The surface this antibody covers is a small ridge where strands meet loops, with greasy side chains in the middle and charged ones around them. It belongs to a translation elongation factor-like protein, and the sequence used here may be just one domain of it. The binder is an Fv, a VH paired with a VL, and each chain is numbered sequentially from its first residue.

Target sequence: MANKKIGTITHFFDRISVGIIKLDGKLKVGDKVRIQGGTTNFEQEISEIQFEHESIPEGKKSQEVGVKVIERVREGDIVYIL

Starting Fv: VH: EVQLVESGGGLIQPGGSLRLSCAASGFTFSSYEMSWVRQAPGKGLEWVSVITTEGNILYADSVKGRFTISRDNSKNTLYLQMSSLRAEDTAVYYCAREFLNVFAYWGQGTMVTVSS VL: DIQMTQSPFTLSASVGDRVTITCRASQSISKYLNWYQQKPGKAPKLLIYAASKLDSGVPSRFSGSESGTDFTLTISSLQPEDFATYYCQQSYDDYHTFGQGTKVEIK

Predicted starting complex, target first:
Amino acid sequence: MANKKIGTITHFFDRISVGIIKLDGKLKVGDKVRIQGGTTNFEQEISEIQFEHESIPEGKKSQEVGVKVIERVREGDIVYIL
Amino acid sequence: EVQLVESGGGLIQPGGSLRLSCAASGFTFSSYEMSWVRQAPGKGLEWVSVITTEGNILYADSVKGRFTISRDNSKNTLYLQMSSLRAEDTAVYYCAREFLNVFAYWGQGTMVTVSS
Amino acid sequence: DIQMTQSPFTLSASVGDRVTITCRASQSISKYLNWYQQKPGKAPKLLIYAASKLDSGVPSRFSGSESGTDFTLTISSLQPEDFATYYCQQSYDDYHTFGQGTKVEIK
């Protein structure tokens, strides 16, 4: 099954290990994703999504959301829903 | 609602030590980064230190080696242990809850005066 | 080492005036620029984050914009309660650098 792109990494907050994703589609707490780029390739489950100072259960297209990532990500890395 | 209440400020001589506390309520304390931000009288704001939910710490260069930030999640309390205090440490010290390095909620501050 | 240069340091204005405060970053910080208001004897209050997004409960007369490394806070029609000191702060990295502040005073 082809993986669907749901967003792009636009920033990484190093000390807190939070990646910012500009969403092209819905992302829900509990979803599994693959984050992939030139030096980046890993999979994880999304345990929390932050938007505008609040944890939210689901991020929507066009939002920029914060998610805790298990490895360093870089601007331009692509996020795929699994 | 989110509340942050600082305490422990006072007058201390140069070279002395002081411990600040910040009591938090109205949110899940263990889920948020917490910072100290200070303001010398008549001056601007200066970030001092941050502690993450997982215990990672960063200090401003001006306080590194002299100040220790810590948290006790069981007591919903943030601490700043200050030592080797200098006159330039004189300031109101604010506790702040962070959102992605943004200071969304602030306490009322506690005054530290370092004077001979 | 990101530096934030804020101007002017002091601004005299009358109720009803349009007020503009500028903050310049020493390097690109994307949209990770925030504005705070502080009244005498009070803690700072977040007004705007991510350059242009109003925090909850902030009046719509406040707005933020960016152009490259220049960021602007605008108050479209100054009110009596807006006489205060305003700070910009970068949230791009973990050093949380503030600008020097702009005091808005009654003319």
């Amino acid at each position: 099954m082809a993986n669907k792109k749901i967003g792009t990494i636009t920033h990484f907050f190093d000390r807190i290990s939070v990646g910012i994703i500009k969403l092209d589609g819905k992302l829900k707490v509990g979803d599994k994703v693959r984050i992939q780029g030139g030096t980046t390739n890993f999979e994880q489950e999304i345990s929390e999504i932050q938007f505008e100072h609040e944890s939210i259960p689901e991020g929507k297209k066009s939002q920029e959301v914060g998610v805790k990532v298990i490895e360093r990500v870089r601007e331009g890395d692509i996020v795929y829903i699994l | 609602e989110v509340q942050l209440v600082e305490s422990g400020g006072g007058l201390i001589q140069p070279g002395g030590s002081l411990r600040l506390s910040c009591a938090a309520s109205g949110f899940t304390f263990s889920s948020y980064e917490m910072s100290w931000v200070r303001q010398a009288p008549g001056k601007g704001l200066e970030w001092v230190s941050v502690i993450t939910t997982e215990g990672n710490i960063l200090y401003a260069d001006s306080v590194k080696g002299r100040f220790t930030i810590s948290r006790d999640n069981s007591k919903n309390t943030l601490y700043l242990q200050m030592s080797s205090l200098r006159a330039e440490d004189t300031a109101v010290y604010y506790c702040a809850r962070e959102f992605l390095n943004v200071f969304a909620y602030w306490g009322q501050g506690t005054m530290v005066t370092v004077s001979s | 080492d990101i530096q934030m240069t804020q101007s002017p340091f002091t601004l005299s204005a009358s109720v009803g005036d349009r007020v503009t405060i500028t903050c310049r970053a020493s390097q690109s910080i994307s949209k990770y620029l925030n504005w705070y208001q502080q009244k005498p004897g009070k803690a700072p209050k977040l007004l705007i984050y991510a350059a242009s997004k109003l925090d909850s409960g902030v009046p719509s007369r406040f707005s933020g914009s960016e152009s490259g490394t220049d960021f602007t806070l605008t108050i479209s029609s100054l009110q009596p309660e807006d006489f205060a000191t305003y700070y910009c702060q970068q949230s791009y990295d973990d050093y949380h650098t503030f600008g020097q502040g702009t005091k808005v005073e009654i003319k």

In the starting model, VH Leu100 packs on target Phe13 and Val18, and VL Tyr32 covers target His11 and Phe13. Around this greasy center, VH Thr52 and Leu58 lie against target Arg15, and VL Asp94 pairs with the same arginine. VH Glu33 packs on target Ile16. Two salt bridges sit further out, VH Glu54 with target Lys68 and VL Lys53 with target Glu52, while VH Phe99 and VL Tyr49 lean on target His53. The structures and the rankings by expected binding all come from a prediction model, so they are plausible estimates and nothing here has been measured.

The first candidate carries VH N101Y, in CDR-H3. It ranks higher than the start and becomes the current lead. Asn101 hardly meets target Phe13, whereas Tyr101 packs on Phe13, Arg15 and Ile16, and its side chain hydrogen-bonds to the backbone of Arg15. VH Glu98 also gains a salt bridge with Arg15, while VL Asp94 loses its own. A likely reason is that a large aromatic ring with a polar end suits a site that is part greasy, part polar.

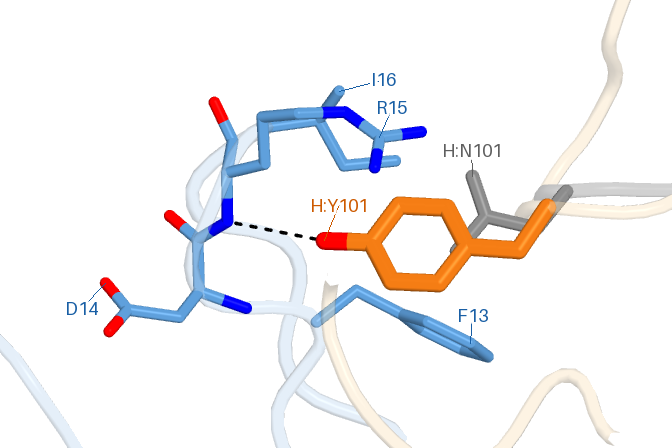
Close-up of VH N101Y, with the old side chain in gray, the new one in orange and target Phe13, Asp14, Arg15 and Ile16 in blue. The close-ups each come from a single predicted structure, whose polar contacts are dashed; the discussion ignores those that don't recur across predictions.

Next comes VH E98D, also in CDR-H3. This candidate ranks lower, so Glu98 stays. Both acids form the salt bridge with target Arg15, so the contacts alone don't explain the drop; aspartate's shorter side chain may simply fit this spot less well.

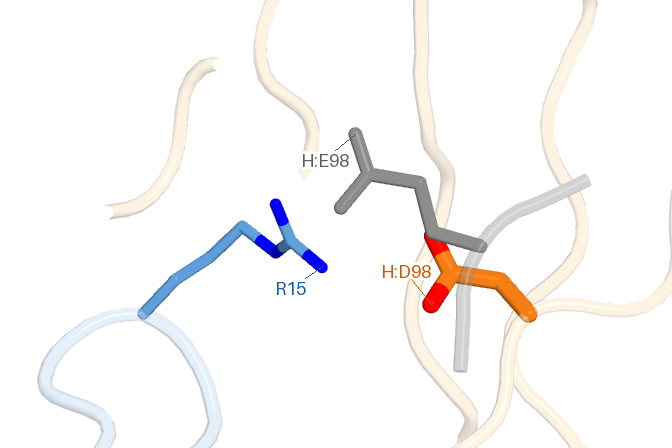
Close-up of VH E98D beside target Arg15.

Three substitutions arrive together in VH L58E + VH Y101G + VL D94R. The candidate ranks far lower and is dropped. In the current lead, Leu58 and Tyr101 both pack on target Arg15, and Asp94 hydrogen-bonds to that residue's backbone while sitting near the like-charged Asp14. The model finds no reliable placement for the variant, so its new contacts can't be read. Losing the Tyr101 ring and placing an arginine near Arg15 both look unfavorable, but the blame can't be divided.

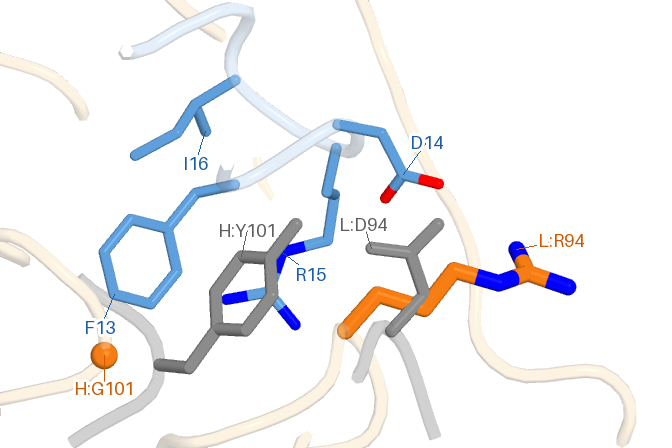
Close-up of VL D94R and VH Y101G with target Phe13, Asp14, Arg15 and Ile16.

VH T52L + VH Y101F tests greasier side chains in CDR-H2 and CDR-H3. It ranks far lower, and the lead is unchanged. Thr52 packs on target Arg15 in the lead; Phe101 would keep the ring of Tyr101 but not the hydroxyl. That lost polarity may matter, though the model again offers no trustworthy pose and the two changes aren't separated.

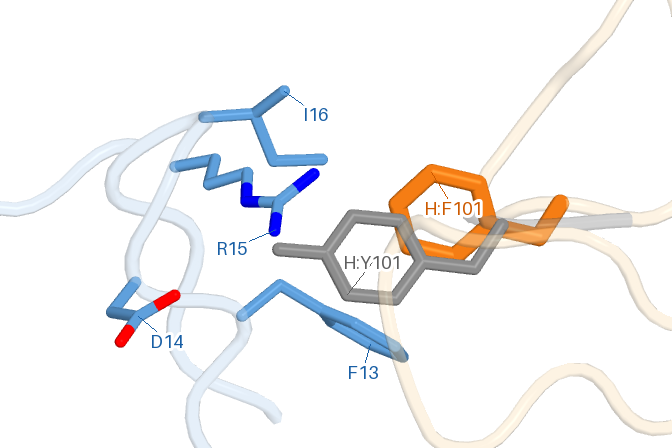
Close-up of VH Y101F with target Phe13, Asp14, Arg15 and Ile16.

VL D94E, in CDR-L3, keeps the charge and lengthens the side chain. Even so, it ranks far lower, and Asp94 remains. Asp94 hydrogen-bonds to target Arg15 through both its side chain and its own backbone, close to target Asp14. With charge held constant, the extra length is the natural suspect, but the interface of the glutamate version isn't predicted with confidence.

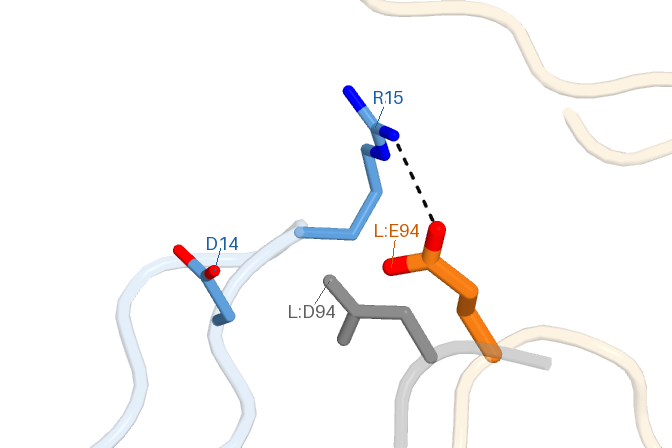
Close-up of VL D94E with target Asp14 and Arg15.

The next candidate is VL S91L, in the same loop. It ranks lower and is set aside. Ser91 only grazes target His11 and Phe13, and Leu91 does no more than graze Phe13, so the added bulk buys no real packing. Elsewhere VH Ala104 and VL Asp55 pick up contacts with target His53, but VL Lys53 loses its salt bridge with target Glu52, which may contribute to the drop.

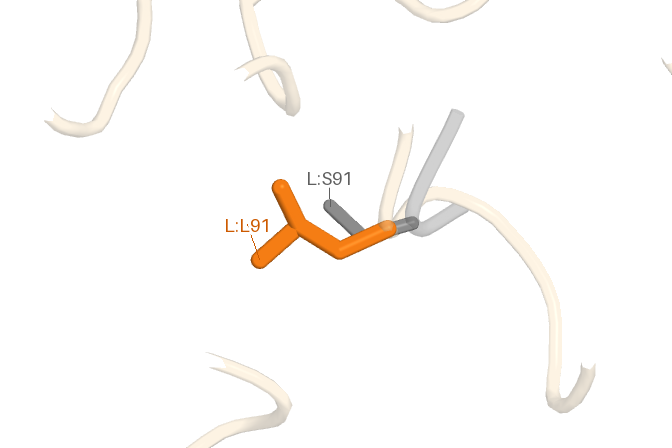
Close-up of VL S91L, where no target residue is close enough to be drawn.

VH A104L + VL Y92F pairs a CDR-H3 change with one in CDR-L3. The pair ranks higher, and both substitutions are carried forward. Ala104 has no steady contact with the target, while Leu104 packs on His53. Phe92 keeps what Tyr92 does, packing on target His11 and hydrogen-bonding to it through its backbone. The new packing by Leu104 is the visible gain, but neither substitution is tested alone.

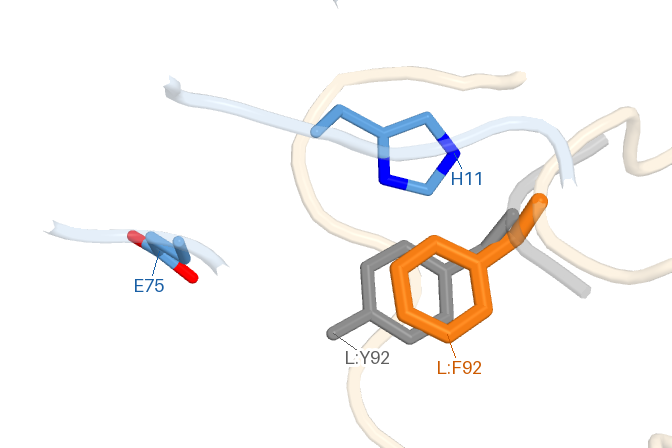
Close-up of VL Y92F with target His11 and Glu75.

VH F99N replaces an aromatic side chain in CDR-H3 with a small polar one. The candidate ranks higher and becomes the current lead. Phe99 packs on target Gln50 and His53; Asn99 hydrogen-bonds to both and still packs on His53, and VH Val102 now packs there too. Gln50 and His53 are polar, so an amide plausibly suits them better than a purely greasy ring.

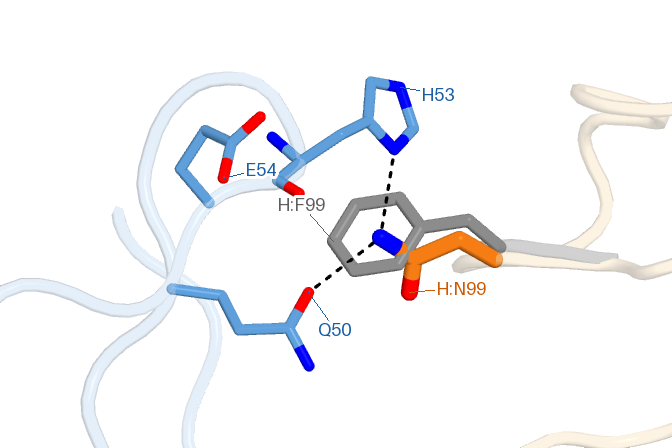
Close-up of VH F99N with target Gln50, His53 and Glu54.

VH V102P follows, two residues along the same loop. It ranks far lower, so Val102 stays. Valine packs on target His53, and with proline the model no longer gives a dependable pose. Proline's rigid ring restricts the backbone, which may disturb the loop that carries so many of the contacts.

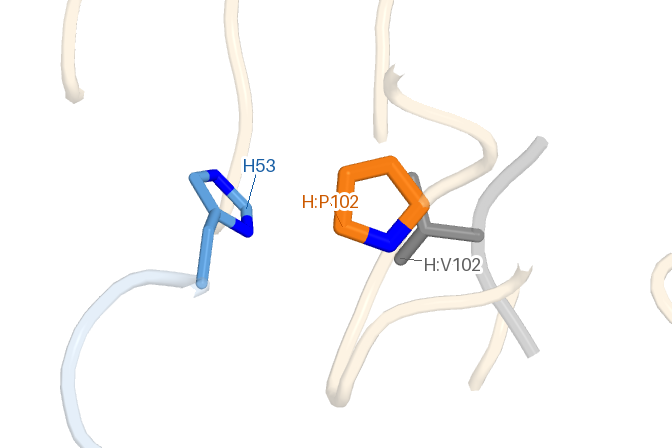
Close-up of VH V102P with target His53.

VH Y101R + VL Y32F + VL S91G spans three loops. It ranks far lower, and none of the three is kept. Phe32 packs on target His11 and Phe13 just as Tyr32 does, and position 91 still only grazes Phe13. Arg101, however, loses Tyr101's packing on Ile16 and its hydrogen bonds to the backbones of Asp14 and Arg15, and it sits near the like charge of Arg15. That repulsion is the likeliest cause, although the substitutions come as a set.

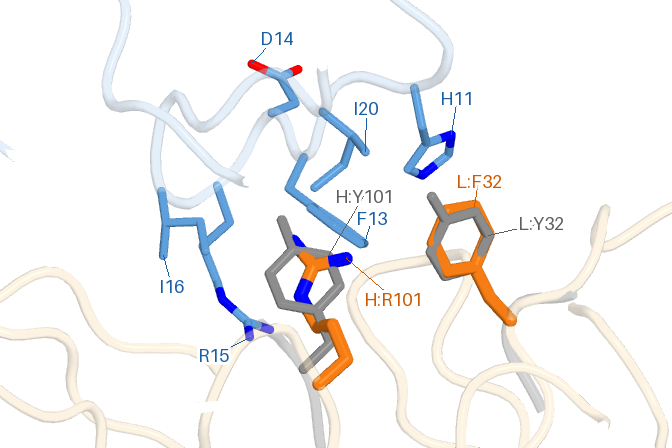
Close-up of VH Y101R and VL Y32F with target His11, Phe13, Asp14, Arg15, Ile16 and Ile20.

VL D94P returns to CDR-L3. This candidate ranks far lower, and aspartate is retained. Pro94 keeps the packing on target Arg15 and the hydrogen bond from its own backbone, but it can't supply the side-chain hydrogen bond to Arg15's backbone. That loss, or proline's stiffness, could account for the result.

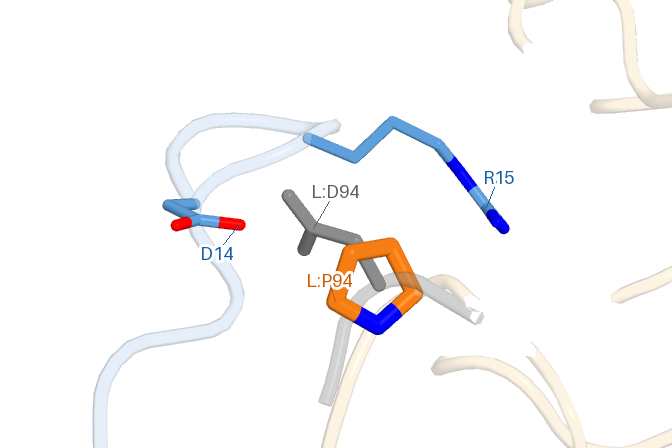
Close-up of VL D94P with target Asp14 and Arg15.

VL D55E + VL D94S ranks lower than the current lead, so neither change is adopted. Ser94 holds its packing and backbone hydrogen bond to target Arg15 but gives up the side-chain one, and Glu55 merely brushes His53. VH Asn99 and Val102 also stop packing on His53. Weaker contact there may explain the drop, but which substitution causes it is unclear.

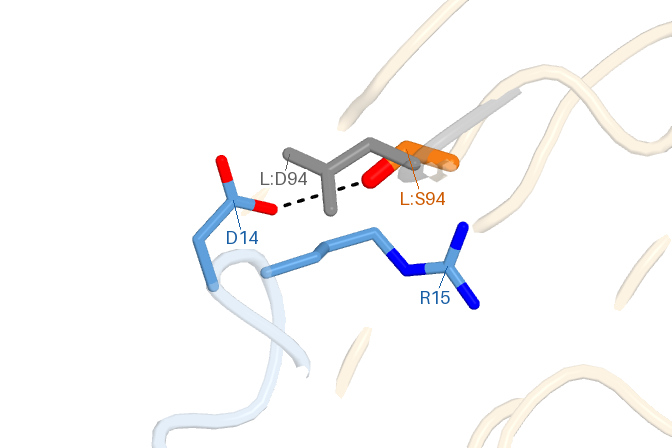
Close-up of VL D94S with target Asp14 and Arg15.

VH Y32H + VL D94S + VL H96E brings the serine back in different company. It ranks higher, and all three substitutions enter the lead. VH position 32 has no steady target contact before or after. Ser94 now hydrogen-bonds to target Asp14, where Asp94 placed a like charge, and Glu96 replaces His96's hydrogen bond to Arg15 with a salt bridge. VH Tyr101 also gains a hydrogen bond to Asp14. Better-matched charge is a reasonable explanation, with the credit shared.

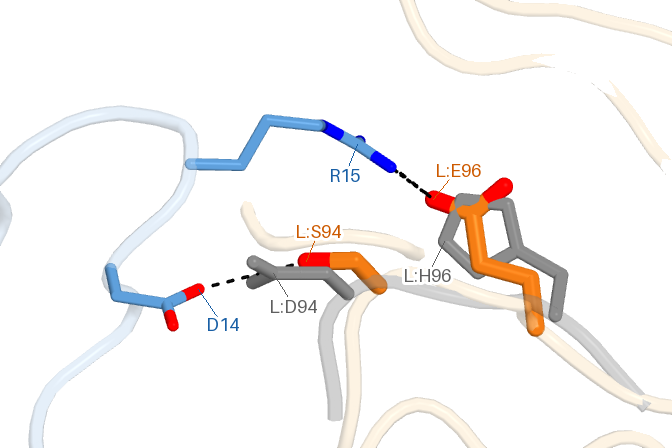
Close-up of VL D94S and VL H96E with target Asp14 and Arg15.

VH Y101W puts a larger aromatic at the center of CDR-H3. It ranks far lower, and tyrosine stays. Trp101 packs on target Phe13 and Ile20 but gives up the packing on Arg15 and Ile16 and every hydrogen bond Tyr101 makes to Asp14 and Arg15. VH Glu33 also switches its salt bridge from Arg15 to Lys68. The bulkier ring probably can't be housed without displacing its neighbors.

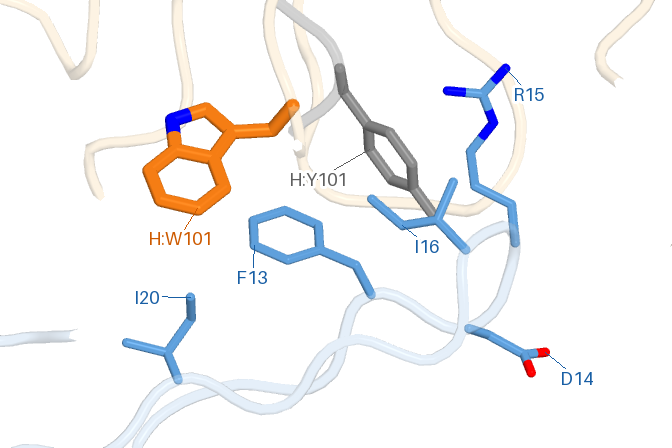
Close-up of VH Y101W with target Phe13, Asp14, Arg15, Ile16 and Ile20.

VH L100S + VH Y101W + VL E96L combines that tryptophan with two more changes. The candidate ranks far lower and is rejected. Ser100 loses Leu100's packing on target Phe13 and Val18, though it hydrogen-bonds to Gln50, and Leu96 packs on Arg15 without the salt bridge of Glu96. Y101W alone already costs a great deal, so the share of the other two is unknown.

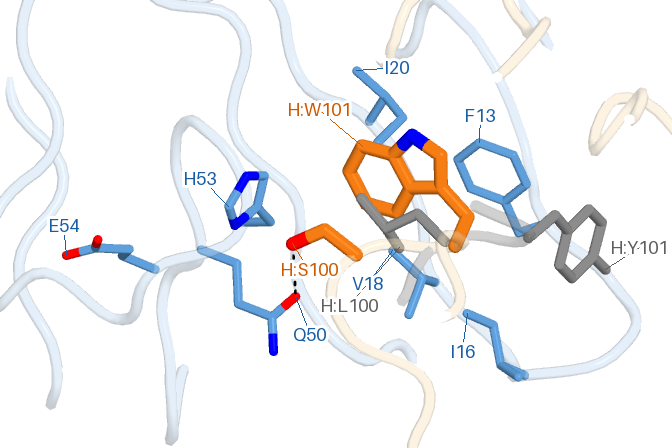
Close-up of VH Y101W and VH L100S with target Phe13, Ile16, Val18, Ile20, Gln50, His53 and Glu54.

VH T52I + VH Y101F + VL Y49K also ranks far lower, leaving the lead as it was. Phe101 still packs on target Phe13 and Ile16 but has none of Tyr101's hydrogen bonds. Ile52 moves from Arg15 to Ile16, Lys49 no longer packs on Glu52, and the salt bridges from VH Glu33 and Glu98 to Arg15 disappear. Weaker polar and charged pairing around Arg15 fits the drop, without singling out one substitution.

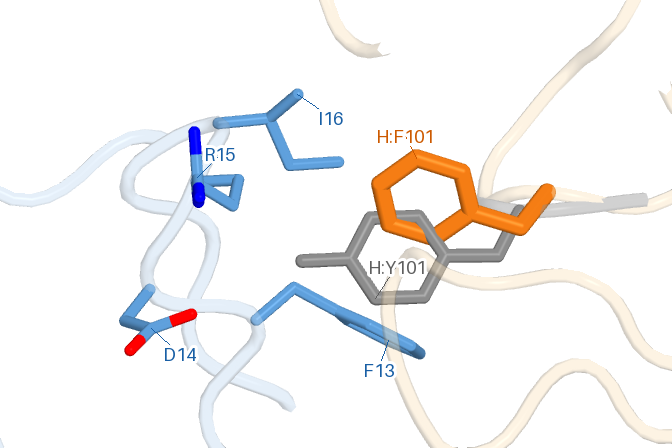
Close-up of VH Y101F with target Phe13, Asp14, Arg15 and Ile16.

VL Y95D changes CDR-L3 beside Ser94. It ranks higher and is carried forward. Neither Tyr95 nor Asp95 has a steady target contact, and Ser94 even loses its hydrogen bonds to target Asp14 and Arg15, keeping only its packing on Arg15. The contacts don't explain the gain.

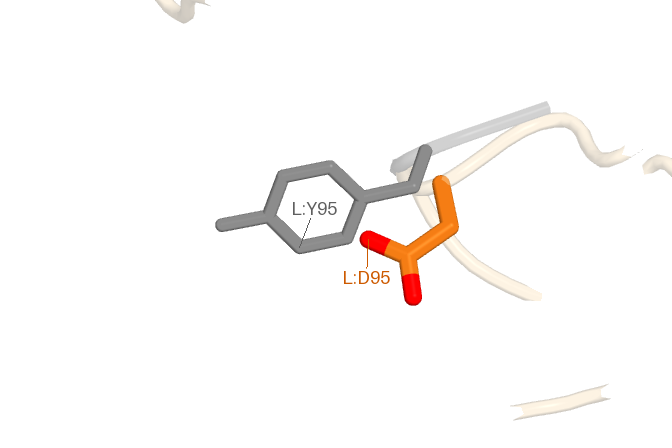
Close-up of VL Y95D, where no target residue is close enough to be drawn.

That candidate is the overall best, and it ranks far higher than the starting Fv. It carries VH Y32H + N101Y + F99N + A104L and VL Y92F + D94S + Y95D + H96E.

Final Fv: VH: EVQLVESGGGLIQPGGSLRLSCAASGFTFSSHEMSWVRQAPGKGLEWVSVITTEGNILYADSVKGRFTISRDNSKNTLYLQMSSLRAEDTAVYYCARENLYVFLYWGQGTMVTVSS VL: DIQMTQSPFTLSASVGDRVTITCRASQSISKYLNWYQQKPGKAPKLLIYAASKLDSGVPSRFSGSESGTDFTLTISSLQPEDFATYYCQQSFDSDETFGQGTKVEIK

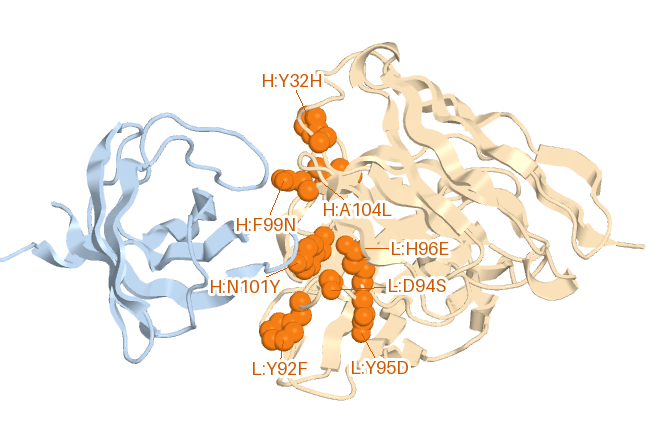
The whole final complex, with the target in pale blue, the binder in pale orange and the side chains that differ from the start as orange spheres.

What the predictions favor is a binder built around target Arg15 and the greasy patch beside it. VH position 101 matters most clearly: tyrosine, which offers both a ring and a polar group, beats asparagine and tryptophan in direct comparisons. Glycine, phenylalanine and arginine also fare badly there, but only alongside other changes. Arg15 favors acids around it, from VH Glu33, VH Glu98 and VL Glu96. At VH 98 glutamate outranks aspartate, while the case for VL Glu96 rests on combinations.

VL position 94, between Asp14 and Arg15, is touchy. Replacing aspartate with glutamate or proline alone is costly, and serine ranks higher in one combination and lower in another, so its value seems to depend on its neighbors. Near Gln50 and His53, a small polar side chain at VH 99 is preferred to phenylalanine, with VH Val102 and Leu104 adding packing on His53; proline at 102 is best avoided. VH Leu100 supplies the greasy contact with Phe13 and Val18, and VL Tyr32 and Phe92 cover His11, though none of these three is tested alone. Leucine at VL 91 adds bulk without useful contact. VL Asp95 is worth keeping on its ranking, with its reason left open.